Reshaping a nanobody against a Pseudomonas Ig-like domain

The target was a bacterial Ig-like domain-containing protein from Pseudomonas: MSTSQSNAIVPTIVSVKGASGVEIANGGTTIETSVTLAGTAEPAQKVEVFDGAFAKGAAAVDPTGKWALSLTGLSVGLHSITAKALYGAGDASLPRTFTVVLNK

The starting binder was this nanobody: EVQLVESGGGLVQAGESLRLSCAASGSLSGILFMGWYRQPPGKQREGVAAIYSDGTTQYAESVKGRFAISKANAKNTVYLQMNSLRPEDTAVYYCKVETRYASYWGQGTQVTVSS

Co-folded model of the target and the binder:
Amino acid sequence: MSTSQSNAIVPTIVSVKGASGVEIANGGTTIETSVTLAGTAEPAQKVEVFDGAFAKGAAAVDPTGKWALSLTGLSVGLHSITAKALYGAGDASLPRTFTVVLNK
Amino acid sequence: EVQLVESGGGLVQAGESLRLSCAASGSLSGILFMGWYRQPPGKQREGVAAIYSDGTTQYAESVKGRFAISKANAKNTVYLQMNSLRPEDTAVYYCKVETRYASYWGQGTQVTVSS
């Protein structure tokens, strides 16, 4: 008899790129108001992506455990992005942050 | 250990105002935002308002122009001023503090808006 531990893969946020394709580092700044988020999670499942308190959309996790979601219309200021598992206990990623600044 | 204590809920009539308070005790570092969520009867908890560490704010569309979030930095206290309340605002309201390392939730305070 085997005892299995029900440890679903906790989502992560791996990259944030502006519309130009340039990586925005965690805690970094950008003039872009559109970004593409990418991360990892349990294959063939879904994550829900939040910007602060507000859900921004769900992303399907492909068979290799990767997901992506594009956000548009980002306001100026700090953004704190998390991805929450729509599976298991609903574990969330650590926050990935960046600040949108005004175009010079 | 961080504890969040909400206050200010109650029963009011439509069109009236309430102000919710949430005091965070303990040592908090790495605060990203503080916010208010609500859970209407029979529905899932939803975000209402957030105030980020840089002072910027975000609101649910259904509350824009009626609710205002603010904070007292010296007291780690966040407020939600709720004006022009509607029966649809009836919910348990929860305070949340999001840090780099953990989320903290309050116990909730009931707001009931009668017509």
């Amino acid at each position: 008899m085997s005892t299995s531990q029900s440890n679903a893969i906790v989502p992560t946020i791996v990259s944030v790129k502006g519309a130009s394709g340039v990586e925005i580092a965690n805690g970094g700044t950008t003039i872009e108001t559109s970004v593409t988020l990418a991360g990892t999670a349990e294959p063939a499942q879904k994550v829900e992506v939040f910007d602060g308190a507000f859900a921004k959309g769900a992303a399907a996790v492909d068979p290799t455990g990767k997901w992506a979601l594009s956000l548009t219309g980002l306001s100026v200021g700090l953004h704190s992005i998390t991805a929450k598992a729509l599976y298991g206990a609903g574990d969330a990623s650590l926050p990935r942050t960046f600040t949108v600044v005004l175009n010079k | 250990e961080v504890q969040l204590v909400e206050s200010g809920g109650g029963l009011v009539q439509a069109g009236e105002s309430l102000r919710l308070s949430c005091a965070a005790s303990g040592s908090l570092s790495g605060i990203l935002f503080m916010g208010w969520y609500r859970q209407p009867p029979g529905k899932q908890r939803e975000g209402v308002a957030a105030i980020y560490s840089d002072g910027t704010t975000q609101y649910a569309e259904s509350v824009k122009g009626r609710f205002a979030i603010s904070k007292a930095n010296a007291k780690n206290t966040v407020y939600l001023q709720m004006n022009s309340l509607r029966p649809e605002d009836t919910a348990v309201y929860y305070c949340k503090v999001e840090t780099r390392y953990a989320s903290y939730w309050g116990q909730g305070t009931q707001v009931t808006v009668s017509s």

Residues were numbered sequentially along each chain, without an antibody numbering scheme. All structures and effects on binding were computed, and none was measured.

The site combined the target's Asp51 to Phe54 turn with strand surface around Leu78, Ser80 and Thr97. From the binder's CDR1, Leu32 rested on Ser80, Pro95 and Thr97, and Phe33 on Gly52, Ala53 and Ser80. Framework Tyr37 touched Ala53, while CDR2 reached Asp51, Gly52, Phe54, Leu78 and His79. Each trial altered the baseline, the best design so far, and was judged against it.

With CDR1 leucine 28 to isoleucine installed in trial 1, the binder was predicted to be about equivalent. Neither side chain held steady contact with the target. Despite added contacts from binder Gln58 and Ala60, the baseline stayed.

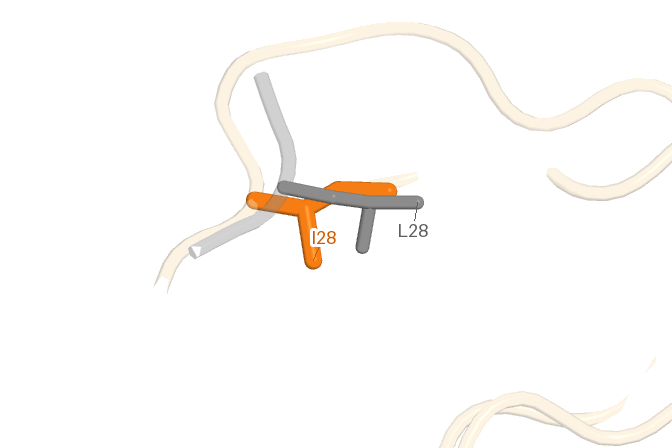
Leucine 28 to isoleucine, with no target residue near enough to draw; close-ups show old side chains in gray, new ones in orange and target residues in blue. Each close-up shows one of several predicted models, with close polar atoms joined by dashes; the description keeps to bonds found in a majority of the models.

In trial 2, the predicted effect of tyrosine 52 to leucine and aspartate 54 to leucine, both in CDR2, was an improvement. The tyrosine had hydrogen-bonded to target Asp51 and the Gly52 backbone and lain against Leu78 and His79; the aspartate had bonded to the Leu78 backbone. In the shifted pose, binder Leu52 touched only Gly52 and Leu54 had no steady partner, but Thr56 reached Leu78 and Gln58 bonded to the Asp51 backbone. The gain may have come from this reseating, and both substitutions entered the baseline.

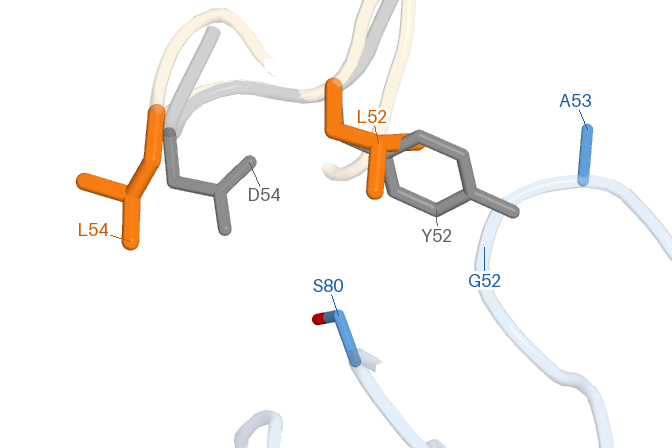
Tyrosine 52 and aspartate 54 to leucine near target Gly52, Ala53 and Ser80, with the old binder overlaid on the new pose.

Trial 3, leucine 32 to isoleucine with leucine 52 to glycine, shifted predicted binding very unfavorably. The leucines had covered target Thr82, Pro95 and Gly52, and the variant could not be placed reliably. Either the altered branching or the missing side chain could have been responsible.

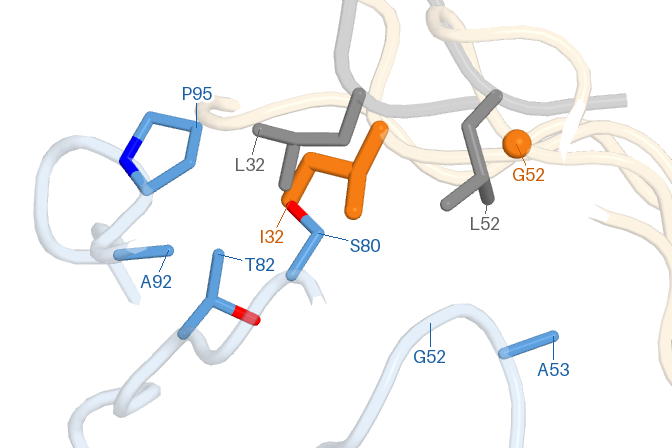
Leucine 32 to isoleucine and leucine 52 to glycine near target Gly52, Thr82 and Pro95.

With leucine 32 to tryptophan and leucine 52 to valine in trial 4, the modeled binder was far inferior. Tryptophan kept target Thr82 and Pro95 and added Ala92, while valine still touched Gly52. These contacts did not explain the loss.

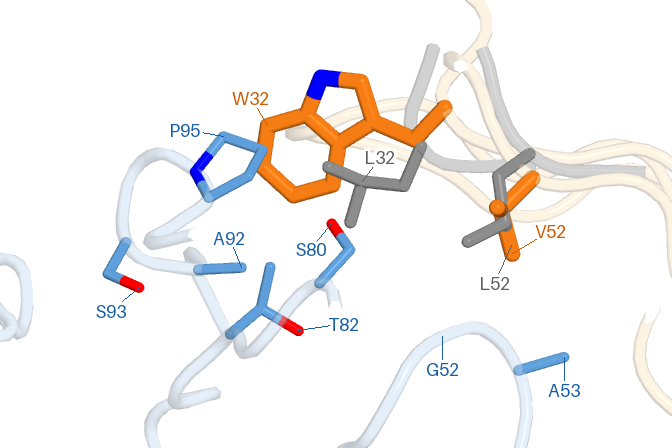
Leucine 32 to tryptophan and leucine 52 to valine near target Gly52, Thr82, Ala92 and Pro95.

Trial 5 revisited leucine 28 to isoleucine on the newer baseline, and the predicted effect was a reduction in binding. Again neither residue engaged the target, leaving the cause unclear.

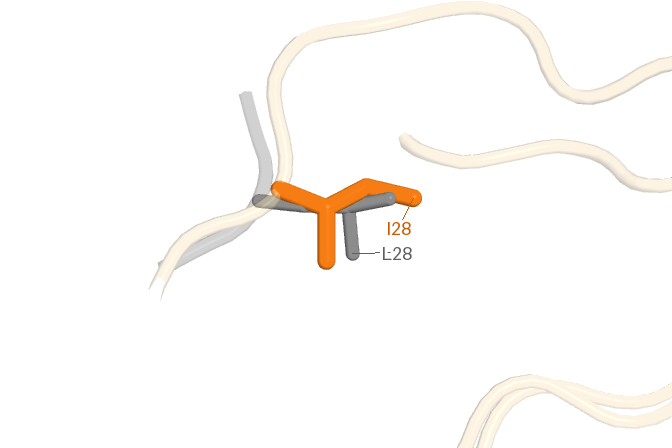
Leucine 28 to isoleucine, with no target residue within drawing range.

In trial 6, phenylalanine 33 to methionine with glutamine 58 to leucine moved computed binding sharply downward. No dependable pose emerged. The binder's ring had covered target Gly52 and Ala53, and its glutamine had bonded to the Asp51 and Ala53 backbone, which a leucine side chain cannot do.

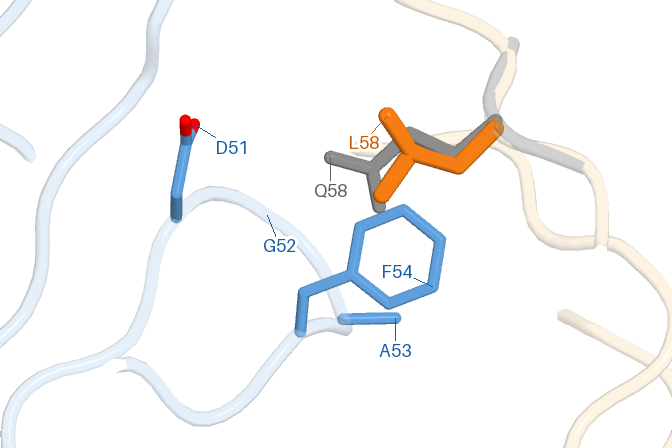
Glutamine 58 to leucine, overlaid on the earlier pose beside target Asp51 to Phe54.

With phenylalanine 33 to isoleucine and tyrosine 59 to arginine, trial 7 gave a much poorer predicted binder, whose placement was uncertain. The tyrosine had only grazed target Phe54, so suspicion fell on losing the flat ring over Gly52 and Ala53, though neither substitution was tested alone.

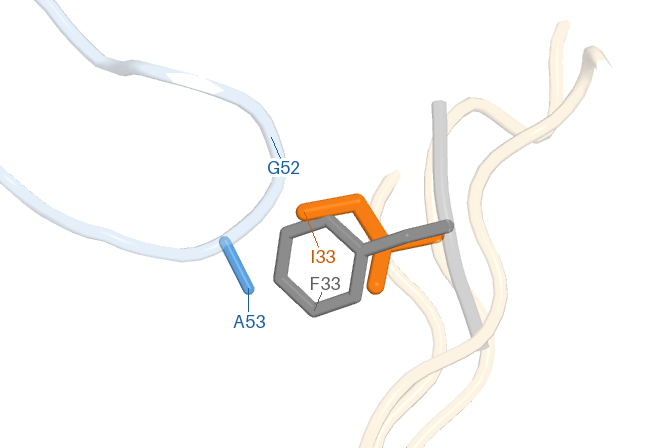
Phenylalanine 33 to isoleucine, overlaid on the earlier pose beside target Gly52 and Ala53.

The effect of CDR3 arginine 100 to glutamate, in trial 8, was a reduction in predicted binding. Arginine had bonded to the target's Ala92 backbone and lain along Ser93 and Leu94. The shorter, oppositely charged glutamate merely brushed Pro95 as the pose moved, suggesting that arginine had steadied this edge.

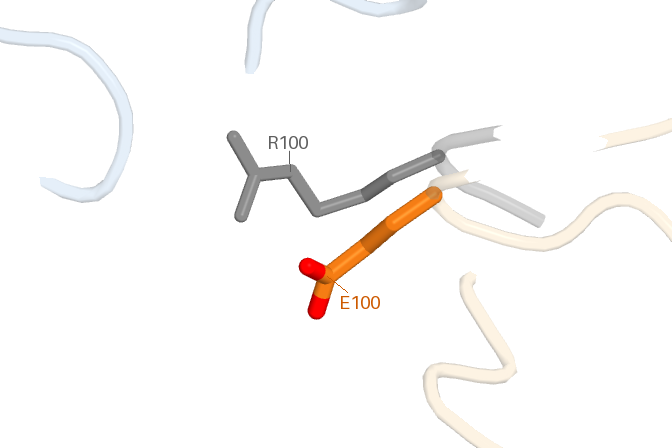
Arginine 100 to glutamate, with the old binder overlaid on the new pose and no target residue close enough to draw.

Trial 9, leucine 32 to tyrosine with threonine 56 to glycine, shifted modeled binding strongly for the worse. No convincing pose remained. A bulky ring may have fitted poorly at target Thr82 and Pro95, and glycine removed the side chain that had touched Leu78.

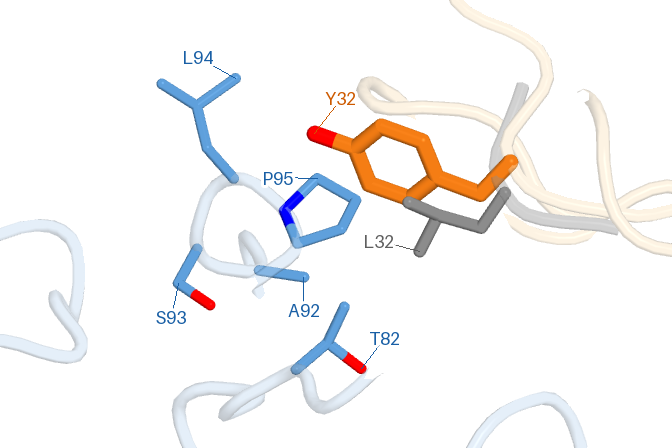
Leucine 32 to tyrosine, overlaid on the earlier pose near target Thr82, Ala92 and Pro95.

With CDR2 threonine 56 to asparagine in trial 10, the binder was predicted to be superior. Asparagine kept the contact with target Leu78, and binder Leu54 now joined it there. The loop seemingly settled more closely around that hydrophobic side chain, and Asn56 was carried forward.

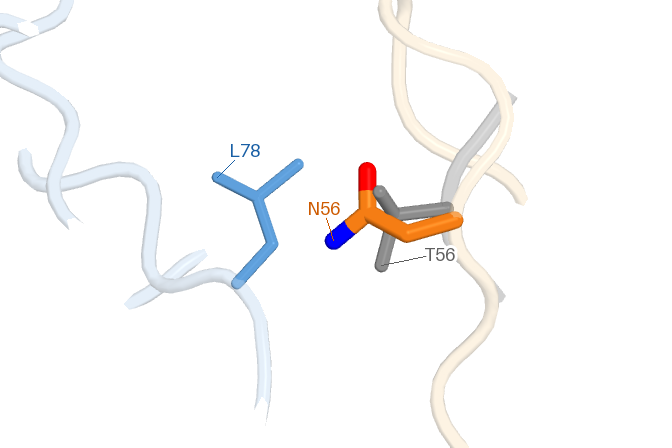
Threonine 56 to asparagine beside target Leu78.

In trial 11, the effect of leucine 32 to histidine was a large drop in predicted binding. Histidine kept target Pro95 but traded Thr82 for Thr97, while binder Arg100 lost Ser93 and a hydrogen bond to Ala92. A polar ring probably suited this patch less well than leucine.

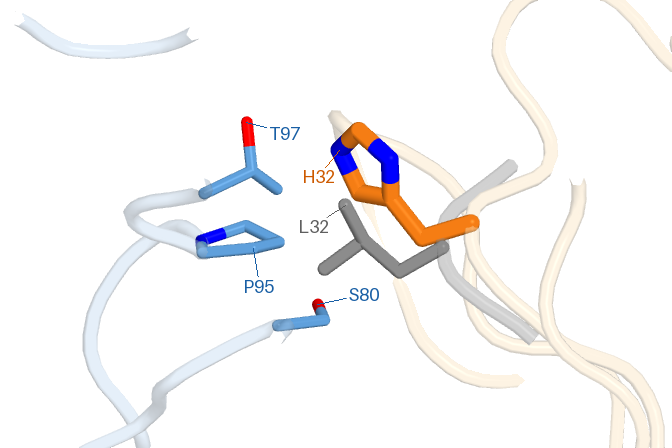
Leucine 32 to histidine near target Ser80, Pro95 and Thr97, with the old binder overlaid on the new pose.

Trial 12, leucine 52 to glutamine with arginine 100 to lysine, lowered expected binding greatly. The pose moved, and glutamine left target Gly52 to touch Leu78 and bond to Ser80. Lysine kept none of arginine's contacts from Ala92 to Leu94, so positive charge alone apparently did not preserve them.

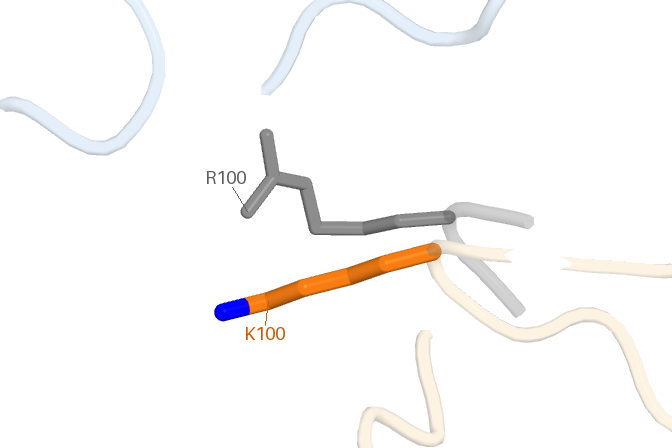
Arginine 100 to lysine, with the old binder overlaid on the new pose and no target residue near enough to show.

With glutamine 58 to methionine alone, trial 13 produced a far inferior binder in the prediction. Methionine still touched target Phe54, but the bonds to the Asp51 and Ala53 backbone vanished and the pose shifted. Similar length without the amide appeared insufficient.

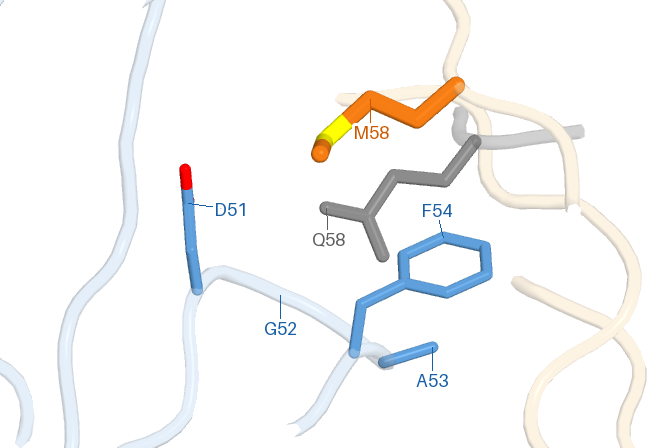
Glutamine 58 to methionine beside target Asp51 to Phe54.

The predicted effect of glutamine 58 to glycine, in trial 14, was a severe reduction. With no side chain to bond to the target's turn or lean on Phe54, no reliable pose was found, consistent with glutamine acting as an anchor.

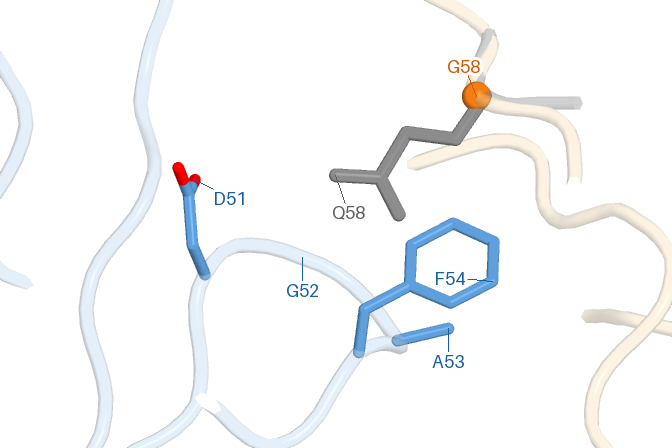
Glutamine 58 to glycine beside target Asp51 to Phe54.

In trial 15, CDR3 glutamate 98 to glutamine shifted predicted binding favorably. Glutamate had formed a salt bridge with target Lys84; neutral glutamine lay against Pro95 instead. In the new pose, binder Leu32 exchanged Thr82 for Thr97, Phe33 reached Ser80 and Tyr37 met Ala53. This seating may have outweighed the lost charge pair, and Gln98 joined the baseline.

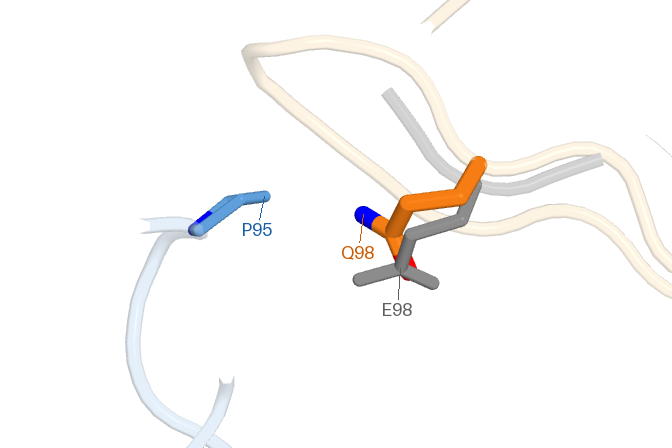
Glutamate 98 to glutamine beside target Pro95, with the old binder overlaid on the new pose.

With leucine 54 to lysine in trial 16, the modeled binder was roughly equivalent. Leucine had touched target Leu78 and Thr99. Lysine kept Leu78, presumably through its hydrocarbon stem, and hydrogen-bonded to Thr99. The baseline retained leucine.

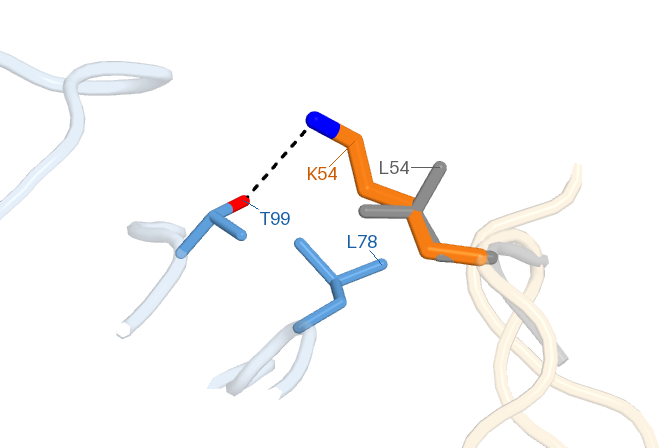
Leucine 54 to lysine beside target Leu78 and Thr99.

In trial 17, the effect of leucine 54 to aspartate with glutamine 58 to asparagine was a steep predicted reduction. Aspartate bonded to the target's Leu78 backbone but lost Thr99. Asparagine kept Phe54 without bonding to Asp51 or Ala53, perhaps because its amide fell one carbon short.

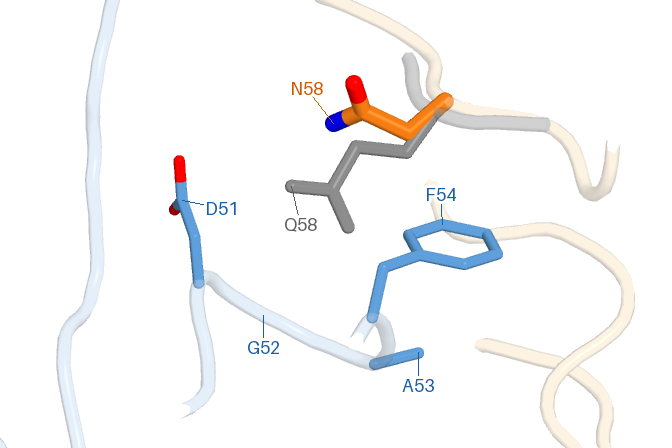
Glutamine 58 to asparagine beside target Asp51 to Phe54.

Trial 18, leucine 54 to asparagine with glutamine 58 to tyrosine, shifted computed binding heavily downward. The variant had no trustworthy pose. It gave up both the leucine on target Leu78 and Thr99 and the amide at the turn, so blame could not be divided.

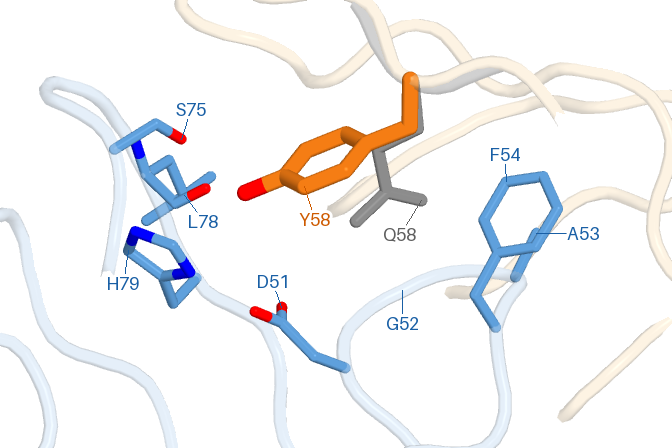
Glutamine 58 to tyrosine, overlaid on the earlier pose near target Asp51 to Phe54, Leu78 and His79.

With asparagine 56 to threonine and glutamine 58 to asparagine, trial 19 gave a far weaker predicted binder that could not be positioned with confidence. Binder Asn56 had by then touched target Gly77 and bonded to the Leu78 backbone, so the pair plausibly loosened both polar anchors of CDR2.

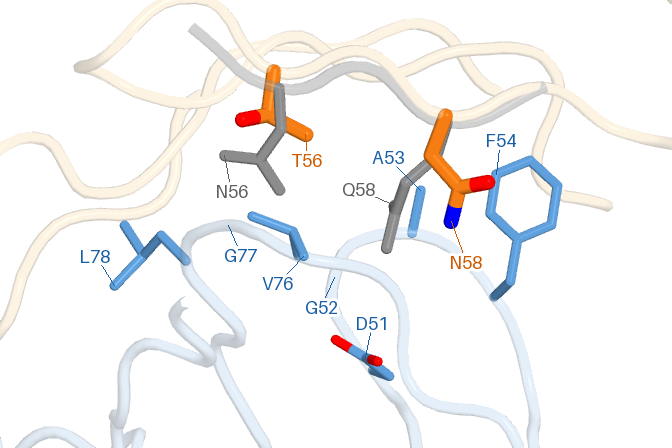
Asparagine 56 to threonine and glutamine 58 to asparagine, overlaid on the earlier pose near target Asp51 to Phe54, Gly77 and Leu78.

The best design was therefore that of trial 15, carrying Leu52, Leu54, Asn56 and Gln98. It had a confidently modeled interface and was predicted to bind far better than the start: EVQLVESGGGLVQAGESLRLSCAASGSLSGILFMGWYRQPPGKQREGVAAILSLGNTQYAESVKGRFAISKANAKNTVYLQMNSLRPEDTAVYYCKVQTRYASYWGQGTQVTVSS

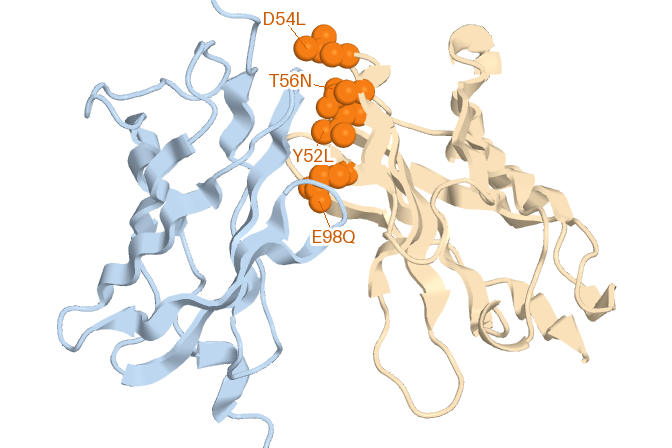
The final complex, with the target pale blue, the binder pale orange and side chains differing from the start as orange spheres.

The predictions favored, above all, binder Gln58, with an amide long enough to reach the target's Asp51 and Ala53 backbone beside Phe54. Around target Leu78, they favored leucine at binder position 52, leucine or lysine at 54, and a backbone-bonding asparagine at 56. They also favored Leu32 and neutral Gln98 against target Pro95, with aromatic Phe33 over Gly52 and Ala53, although position 33 was only changed in pairs. Arg100 was preferred in earlier poses but was not among the final contacts.

The changes to avoid, by these predictions, were shortening or removing the amide side chain at binder position 58, placing rings at 32, and trading a well-seated pose for an extra hydrogen bond or salt bridge.